Side-chain edits in a minibinder against a Flavobacterium GLPGLI family protein

The target was a GLPGLI family protein from Flavobacterium.

Target sequence: MKNYQKKSIFLILFGLFLNICALHSQTTYNKTPINNWFDNTIGKENLAIYNGSRHVNYYITLDKSHSYYASRKFTTGSLKYEDQDYYNVELKYDVNNDILVCRPIGEFDYMGINVIKEKTANFSIYDKQFVNINYENPSCPVFMTGYYQEIIFSKNNILYIKHHKSRTKVIDTKTISDGVNQNSTDEFKEKNEFILKYKEAYYRISSKSDIIKIFPEYKSTIKKYYNNNAQLEESDNKVFIENLIKEINTISNNVSN

Starting binder sequence: EEEMKIQNEEDRQAALQFYAYLKRRYERLKEMEAASGGRDPFVTARKNKVRSDLGKVLRVLRQ

Co-folded model of the target and the binder:
């Protein structure tokens, strides 16, 4: 068994340091046999992103209700943790508790690990970018905490979405008639929050009037959008808001010409 | 399965850095185990795995 020791395969090292995972994005790895041995035998099971607590899902849900962004299953993504980039990591995002969960490699790959939030700058899943708004951000408003999807339209126009699912207990009064047996399950409902960073200020957006206050010159456009897209607002308020801010940004660029 | 031998001082310094990294990870898991009162078998199992990995690096260092 020497095939992993083939030098041509092992030019990529964590190298000298697992604490040098940030340098992993650079091509200047030490290509020594000891670094190859460590990387291929124990290093990838000992990533710093695996230092968190066990993720436990206490909730019993019906059908497709779940507390995660998009899916209860892990998906391949990336994150910046302790200022190091990690690619091709299995992740999921618990939007009820605002916790990023990773799947460890190796012996414990059947469990999830809560990624330490205070050490996480950002992550990406489903081609969406998420930032820890508190991470090295002294201008962060006190009402913003944790992970937000970041949608950049321009330097001065950035939409932040707090994806949240709130928990509701649903009680089934039952099917066994020899007494009152109650089964209960949890249902999760989207309760998203929208915040616009516009020209260095942060604005909560919960209504049409909030948006008109930010963009009074586009009041007519905003009113028309709300009237024409009421079904989208009800079915997917994330896309509804994103499309409106995108339209406003496009119009403002065209006017400046 | 893999027998790794230190052949020079650079190899020895790399192995010392791997040992130090794993030891920091081990100490973190010991703290997590203590915080749970020793009642989380997942933390204990992860701690024991890192201790085993430390042993692998130590055997390389003691050659």

All structures and effects on binding reported here came from computation, not experiment.

The first design combined R24Q, in the binder's first helix, with D40Q, in the loop that follows. Arg24 had no steady target contact, and Asp40 only grazed target Arg54. Predicted affinity decreased, and the complex could not be placed with confidence. Losing a negative charge near Arg54 may have mattered, but the edits were not separated.

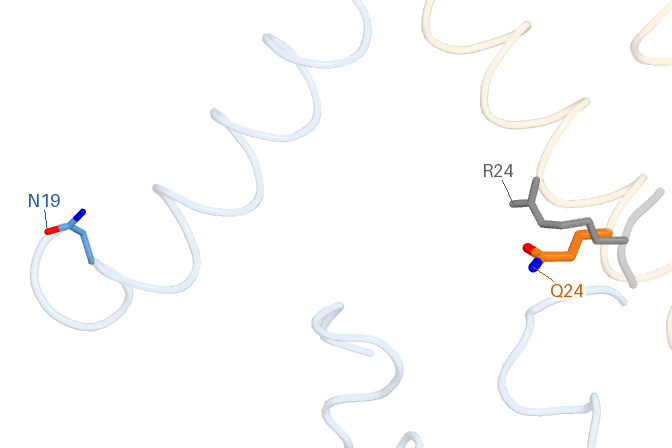
R24Q near target Asn19, with the old side chain gray, the new one orange and target residues blue. In every panel, a dashed line is a polar contact in that particular model; the text goes by what most predictions agree on, which may be fewer bonds.

F18I and K49N altered both helices. Binder Phe18 had packed against target Ile34, Asn35 and Phe38, while Lys49 formed a salt bridge with target Glu45 and lay against Phe108. The modelled interface deteriorated sharply, leaving no reliable pose. Asparagine cannot form that salt bridge, and branched isoleucine may have fitted poorly; either could have been responsible.

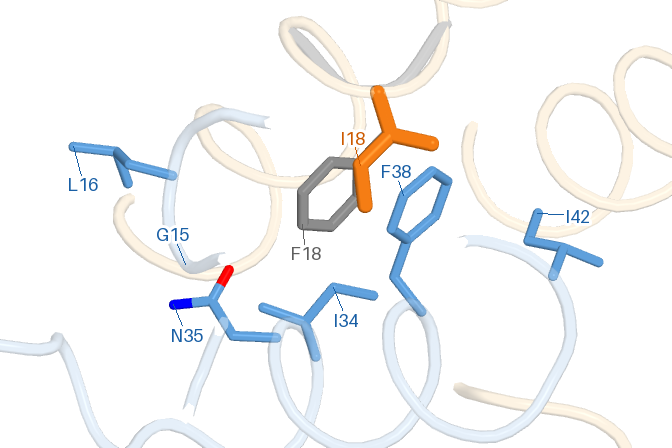
F18I, overlaid on the earlier pose, near target Ile34, Asn35 and Phe38.

F42E changed a second-helix residue that rested on target Arg54, Phe108, Met111 and Ile113. This edit was predicted to diminish binding greatly, and no dependable pose emerged. Although glutamate might have paired with Arg54, it probably could not replace a ring among such greasy neighbours.

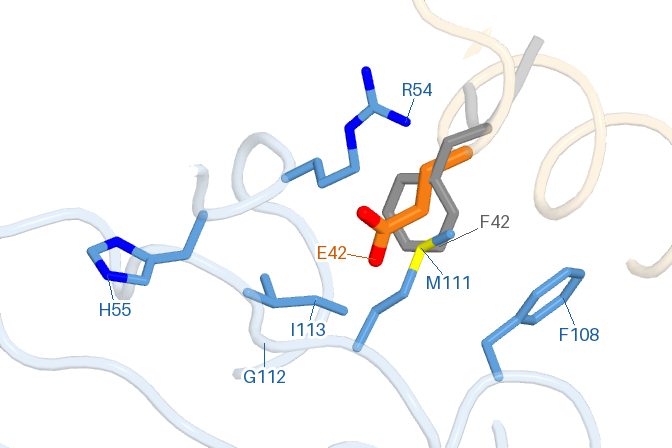
F42E, overlaid on the earlier pose, near target Arg54, Phe108, Met111 and Ile113.

R24D and R28N removed two first-helix arginines, of which only Arg28 reached the target, brushing Asn51 and Ile116. Predicted affinity was essentially unchanged, and the starting binder remained the current lead. Asn28 hydrogen-bonded to the backbone of target Asn51, while Asp24 made no lasting contact. Neither arginine appeared essential.

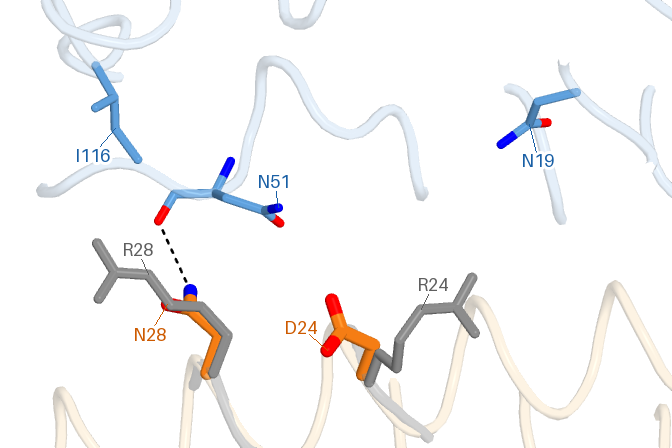
R24D and R28N near target Asn19, Asn51 and Ile116.

The next design paired D40N, at the loop residue skimming target Arg54, with K56Y, at a second-helix lysine lying against target Ile42. It was inferior by the score, and its pose was uncertain. Both designs that neutralized Asp40 had now lost ground, although here the bulky tyrosine was an equally possible cause.

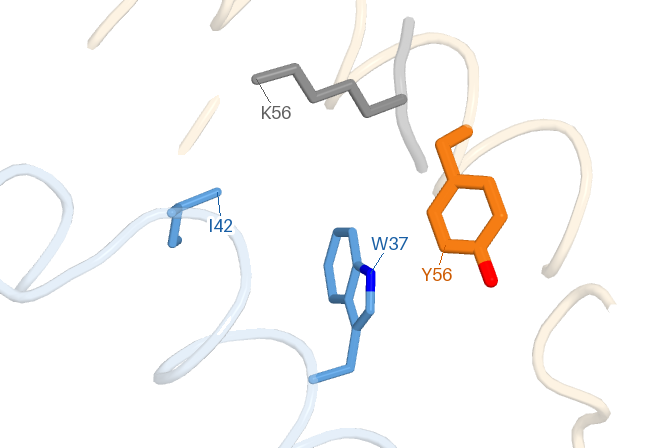
K56Y near target Trp37 and Ile42.

M4Y replaced a methionine in the binder's N-terminal loop that touched target Pro33, Ile34 and Trp37. The modelled interface improved, making this design the current lead. Tyr4 kept the same partners, and its flat ring probably covered them better than a flexible chain did. Binder Glu2 gained a backbone hydrogen bond to Trp37 and Ala14 met Ile34, though Val57 left Trp37.

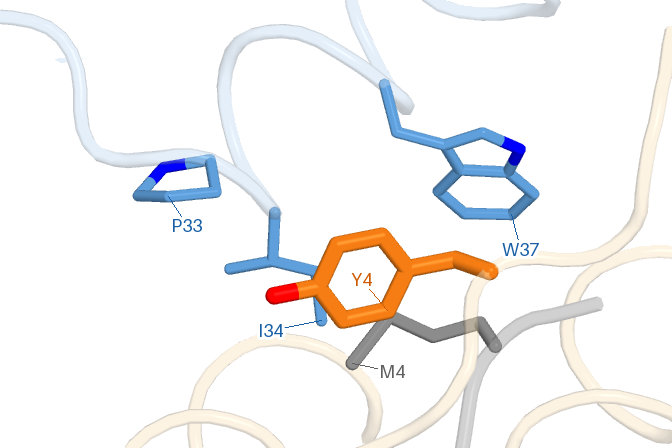
M4Y beside target Pro33, Ile34 and Trp37.

F18L exchanged the first-helix ring that sat on target Ile34, Asn35 and Phe38. Predicted affinity held about level, and the edit was not kept. Leu18 retained Ile34 and Phe38 but not Asn35. Binder Val57 picked up Trp37 and Phe38, while Asp11 and Ala14 lost Ile34 and Leu22 lost Ile42. A suitably shaped hydrophobic group seemed sufficient here, even without aromaticity.

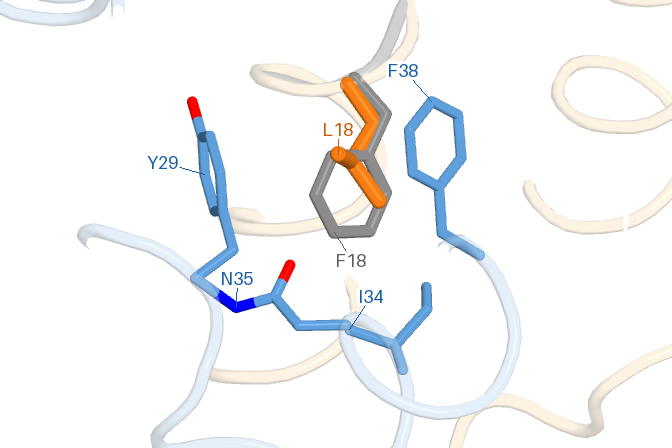
F18L near target Ile34, Asn35 and Phe38, with the old binder overlaid on the new pose.

L54M and K56R both lay in the second helix, where Leu54 had no regular target partner and Lys56 leaned on target Ile42. The pair was expected to enhance affinity and joined the current lead. Met54 stayed out of steady contact, and Arg56 still lay on Ile42, so the contacts offered no clear explanation.

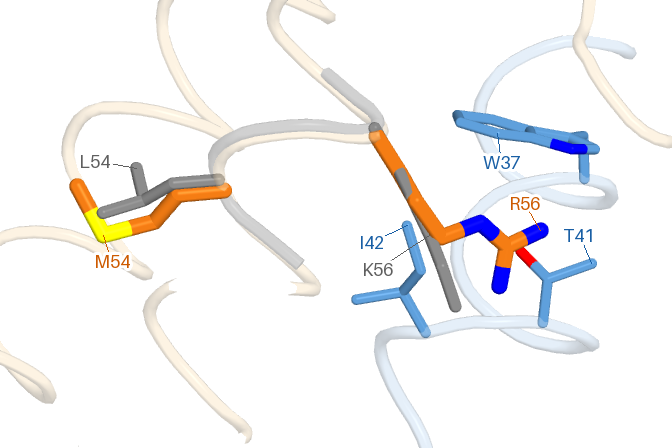
K56R and L54M, with target Trp37, Thr41 and Ile42.

K23G removed a first-helix side chain with no persistent target contact, and R56K reverted the arginine resting on target Ile42. Predicted affinity decreased. Lys56 only grazed Trp37 and Ile42, and binder Leu22 lost target Phe38. Arginine's greater reach may have been useful, although glycine could also have loosened the helix.

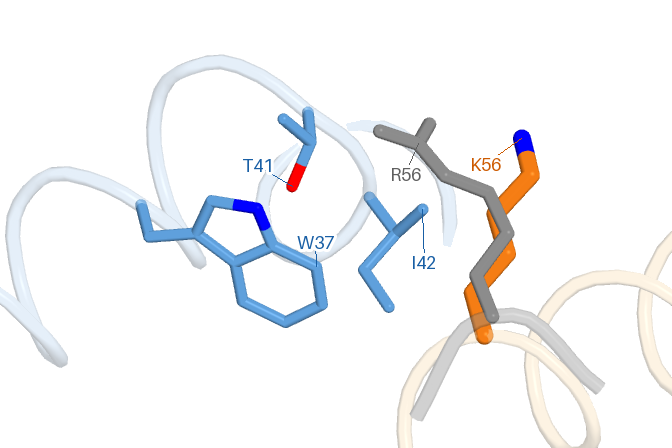
R56K near target Trp37, Thr41 and Ile42.

F18D and F42W changed two binder phenylalanines, the first against target Ile34, Asn35 and Phe38, the second now against Arg54, Tyr110 and Met111. The design was far inferior by the score. Trp42 preserved its predecessor's partners, whereas Asp18 kept only Phe38. A short, charged group on a hydrophobic patch was the likelier fault, but tryptophan was not tested alone.

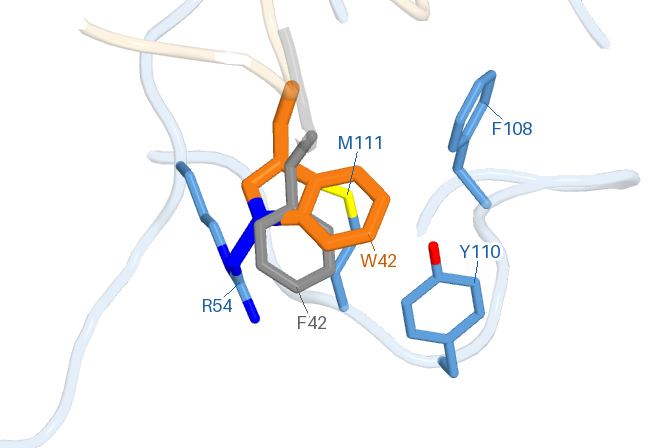
F42W beside target Arg54, Phe108, Tyr110 and Met111.

Y4W and L22Y enlarged two binder residues. Tyr4 had covered target Pro33, Ile34 and Trp37, and first-helix Leu22 had nestled against Phe38, Ile42 and Asn46. The modelled interface deteriorated severely, with no trustworthy pose. One or both sites may have lacked room for the added bulk.

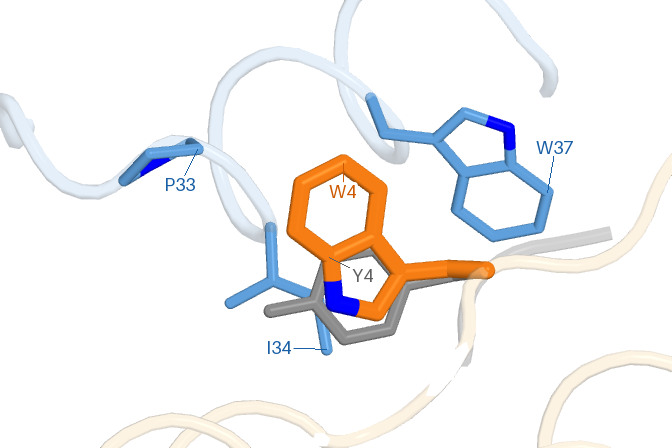
Y4W near target Pro33, Ile34 and Trp37.

D11E, M32A and R56E came together, at binder residues touching target Ile34, Ser53 and Ile42, respectively. The combination was expected to reduce affinity. Glu11 stayed on Ile34 and binder Tyr4 gained a hydrogen bond to its backbone, but Ala32 merely brushed Asn51 and Glu56 had no stable contact. Lost packing at 32 or 56 plausibly explained the decline.

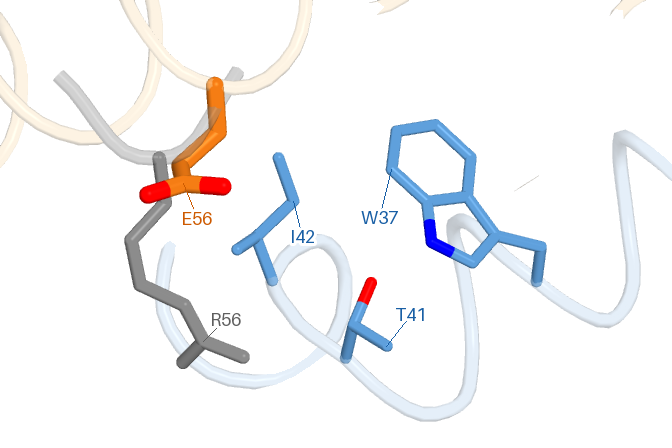
R56E near target Trp37, Thr41 and Ile42.

Another design combined D11F, Q17D and F42L. Binder Asp11 had touched target Ile34, Gln17 by then had no steady partner, and Phe42 lay on Arg54, Tyr110 and Met111. Predicted affinity decreased steeply, and the binder could not be confidently positioned. The result fitted a preference for phenylalanine at 42, though the other edits could have contributed.

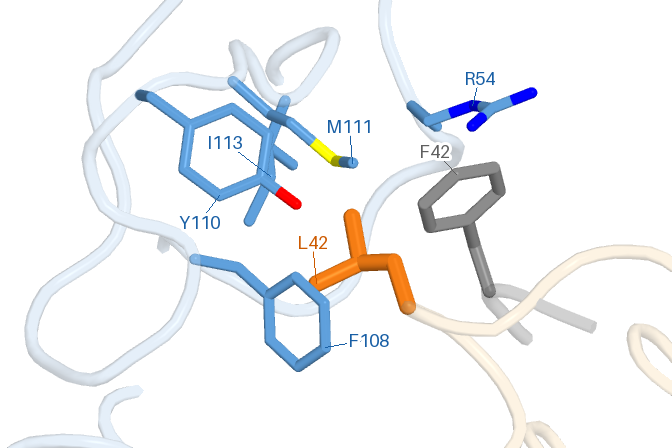
F42L near target Arg54, Phe108, Tyr110, Met111 and Ile113.

K23G was then combined with M32L and V43T. Of the old binder residues, only Met32, late in the first helix, consistently met the target, at Ser53. These edits were predicted to boost binding, and all entered the current lead. Leu32 kept Ser53, while Gly23 and Thr43 had no steady partners. Binder Asp40 gained a salt bridge to target Arg54, Arg25 packed on Asn51 and Arg46 on Met111, suggesting a closer fit that no single edit could claim. Since glycine was tolerated here, R56K looked the likelier cause of the earlier loss with K23G.

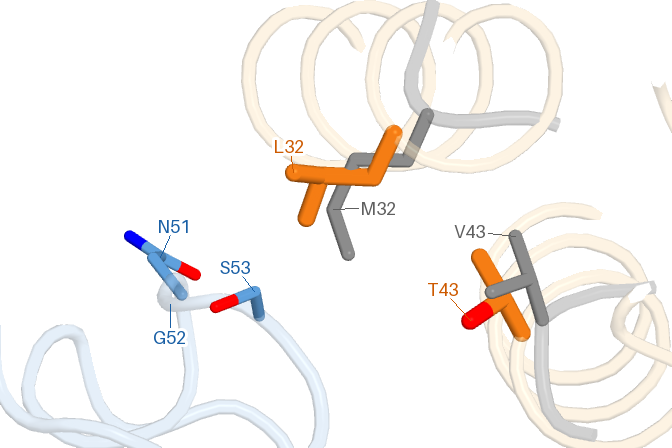
M32L and V43T, with target Asn51, Gly52 and Ser53.

D11E on its own lengthened the first-helix acid beside target Ile34. The modelled interface neither improved nor deteriorated appreciably, so the current lead stood. Glu11 also touched Ile34, and the extra methylene apparently added little.

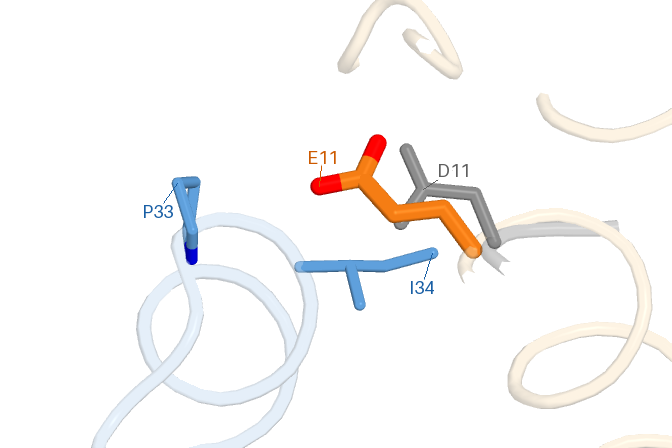
D11E beside target Pro33 and Ile34.

R25F and R46E replaced an arginine in each helix. Arg25 had hydrogen-bonded to target Asn46, Asn51 and the Tyr50 backbone. Arg46 had bonded to the backbone of Tyr50 and Gly52 while packing on Phe108, Met111 and Ile113. The pair was expected to reduce affinity drastically and yielded no convincing pose. Neither new side chain can donate hydrogen bonds as arginine does, so the grip on this target loop was probably lost, though the edits' separate costs were unknown.

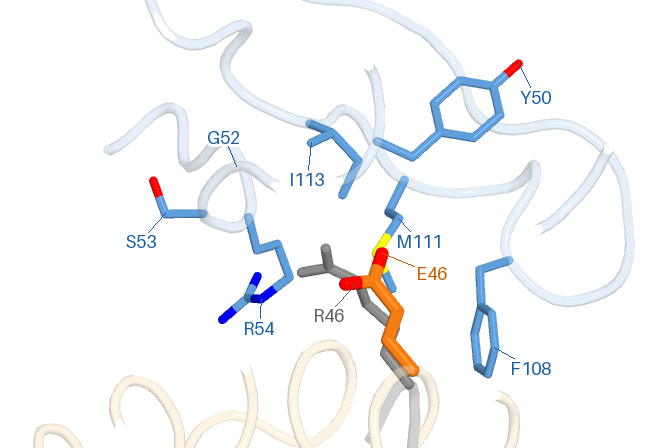
R46E, overlaid on the earlier pose, near target Tyr50, Gly52, Phe108, Met111 and Ile113.

D11E returned alongside A45G. Binder Asp11 had contacted target Ile34, and second-helix Ala45 had pressed against target Phe108. The design was superior by the score and became the current lead. Glu11 kept Ile34, and Gly45 scarcely reached Phe108. Binder Phe42 now packed on Phe108, Leu32 on Gly52 and Asp40 on Arg54, while Arg25 and Arg46 gave up packing on Asn51 and Met111, respectively. Because D11E alone had been neutral, A45G probably made the difference, perhaps because removing a methyl group let Phe42 and Phe108 meet.

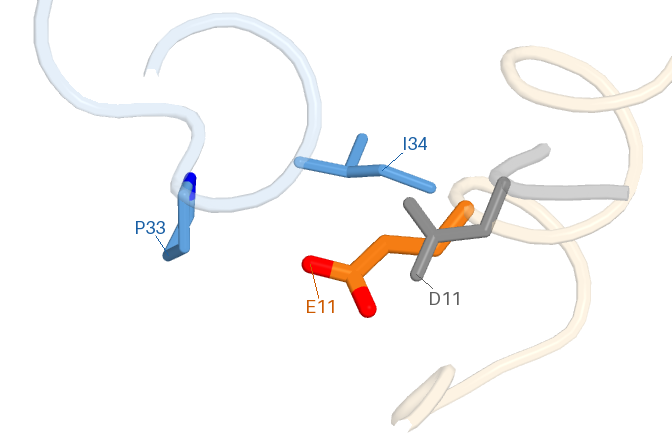
D11E next to target Pro33 and Ile34.

This last design was the best overall, with a confidently modelled interface and predicted affinity far above that of the start. It carried M4Y, D11E, K23G, M32L, V43T, A45G, L54M and K56R.

Final binder sequence: EEEYKIQNEEERQAALQFYAYLGRRYERLKELEAASGGRDPFTTGRKNKVRSDMGRVLRVLRQ

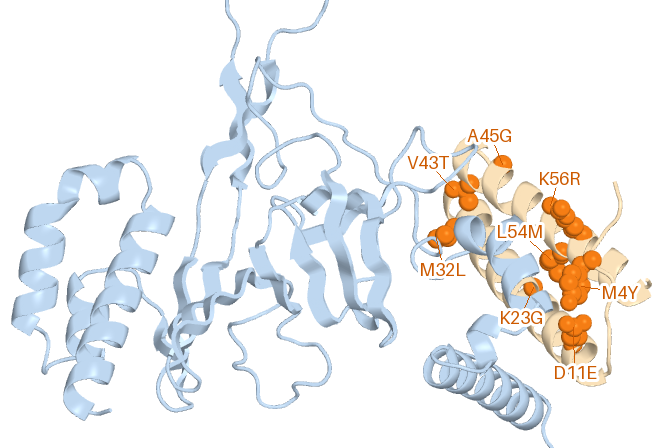
The final complex, with the target pale blue, the binder pale orange and changed side chains as orange spheres.

The predictions favored hydrophobic cover for two target regions. On the helical surface around Pro33, Ile34, Trp37 and Phe38, they preferred tyrosine to methionine at binder position 4, accepted phenylalanine or leucine at 18, and retained leucine at 22. Against target Arg54, Phe108, Tyr110, Met111 and Ile113, they favored phenylalanine at 42, with glycine nearby at 45.

Between these regions, the favored designs kept binder Tyr21, Arg25 and Arg46 hydrogen-bonding to the target stretch from Asn46 to Gly52, with Leu32 against Gly52 and Ser53. They also paired binder Lys49 with target Glu45 and binder Asp40 with target Arg54. Arginine was the preferred residue at 56, although it had no steady contact in the final model.

The clearest thing to avoid was glutamate at 42. On the weaker evidence of combined edits, the predictions also disfavored an acid at 18, extra bulk at 4 or 22, and removal of the side chains that made those hydrogen bonds and salt bridges at 25, 40, 46 and 49.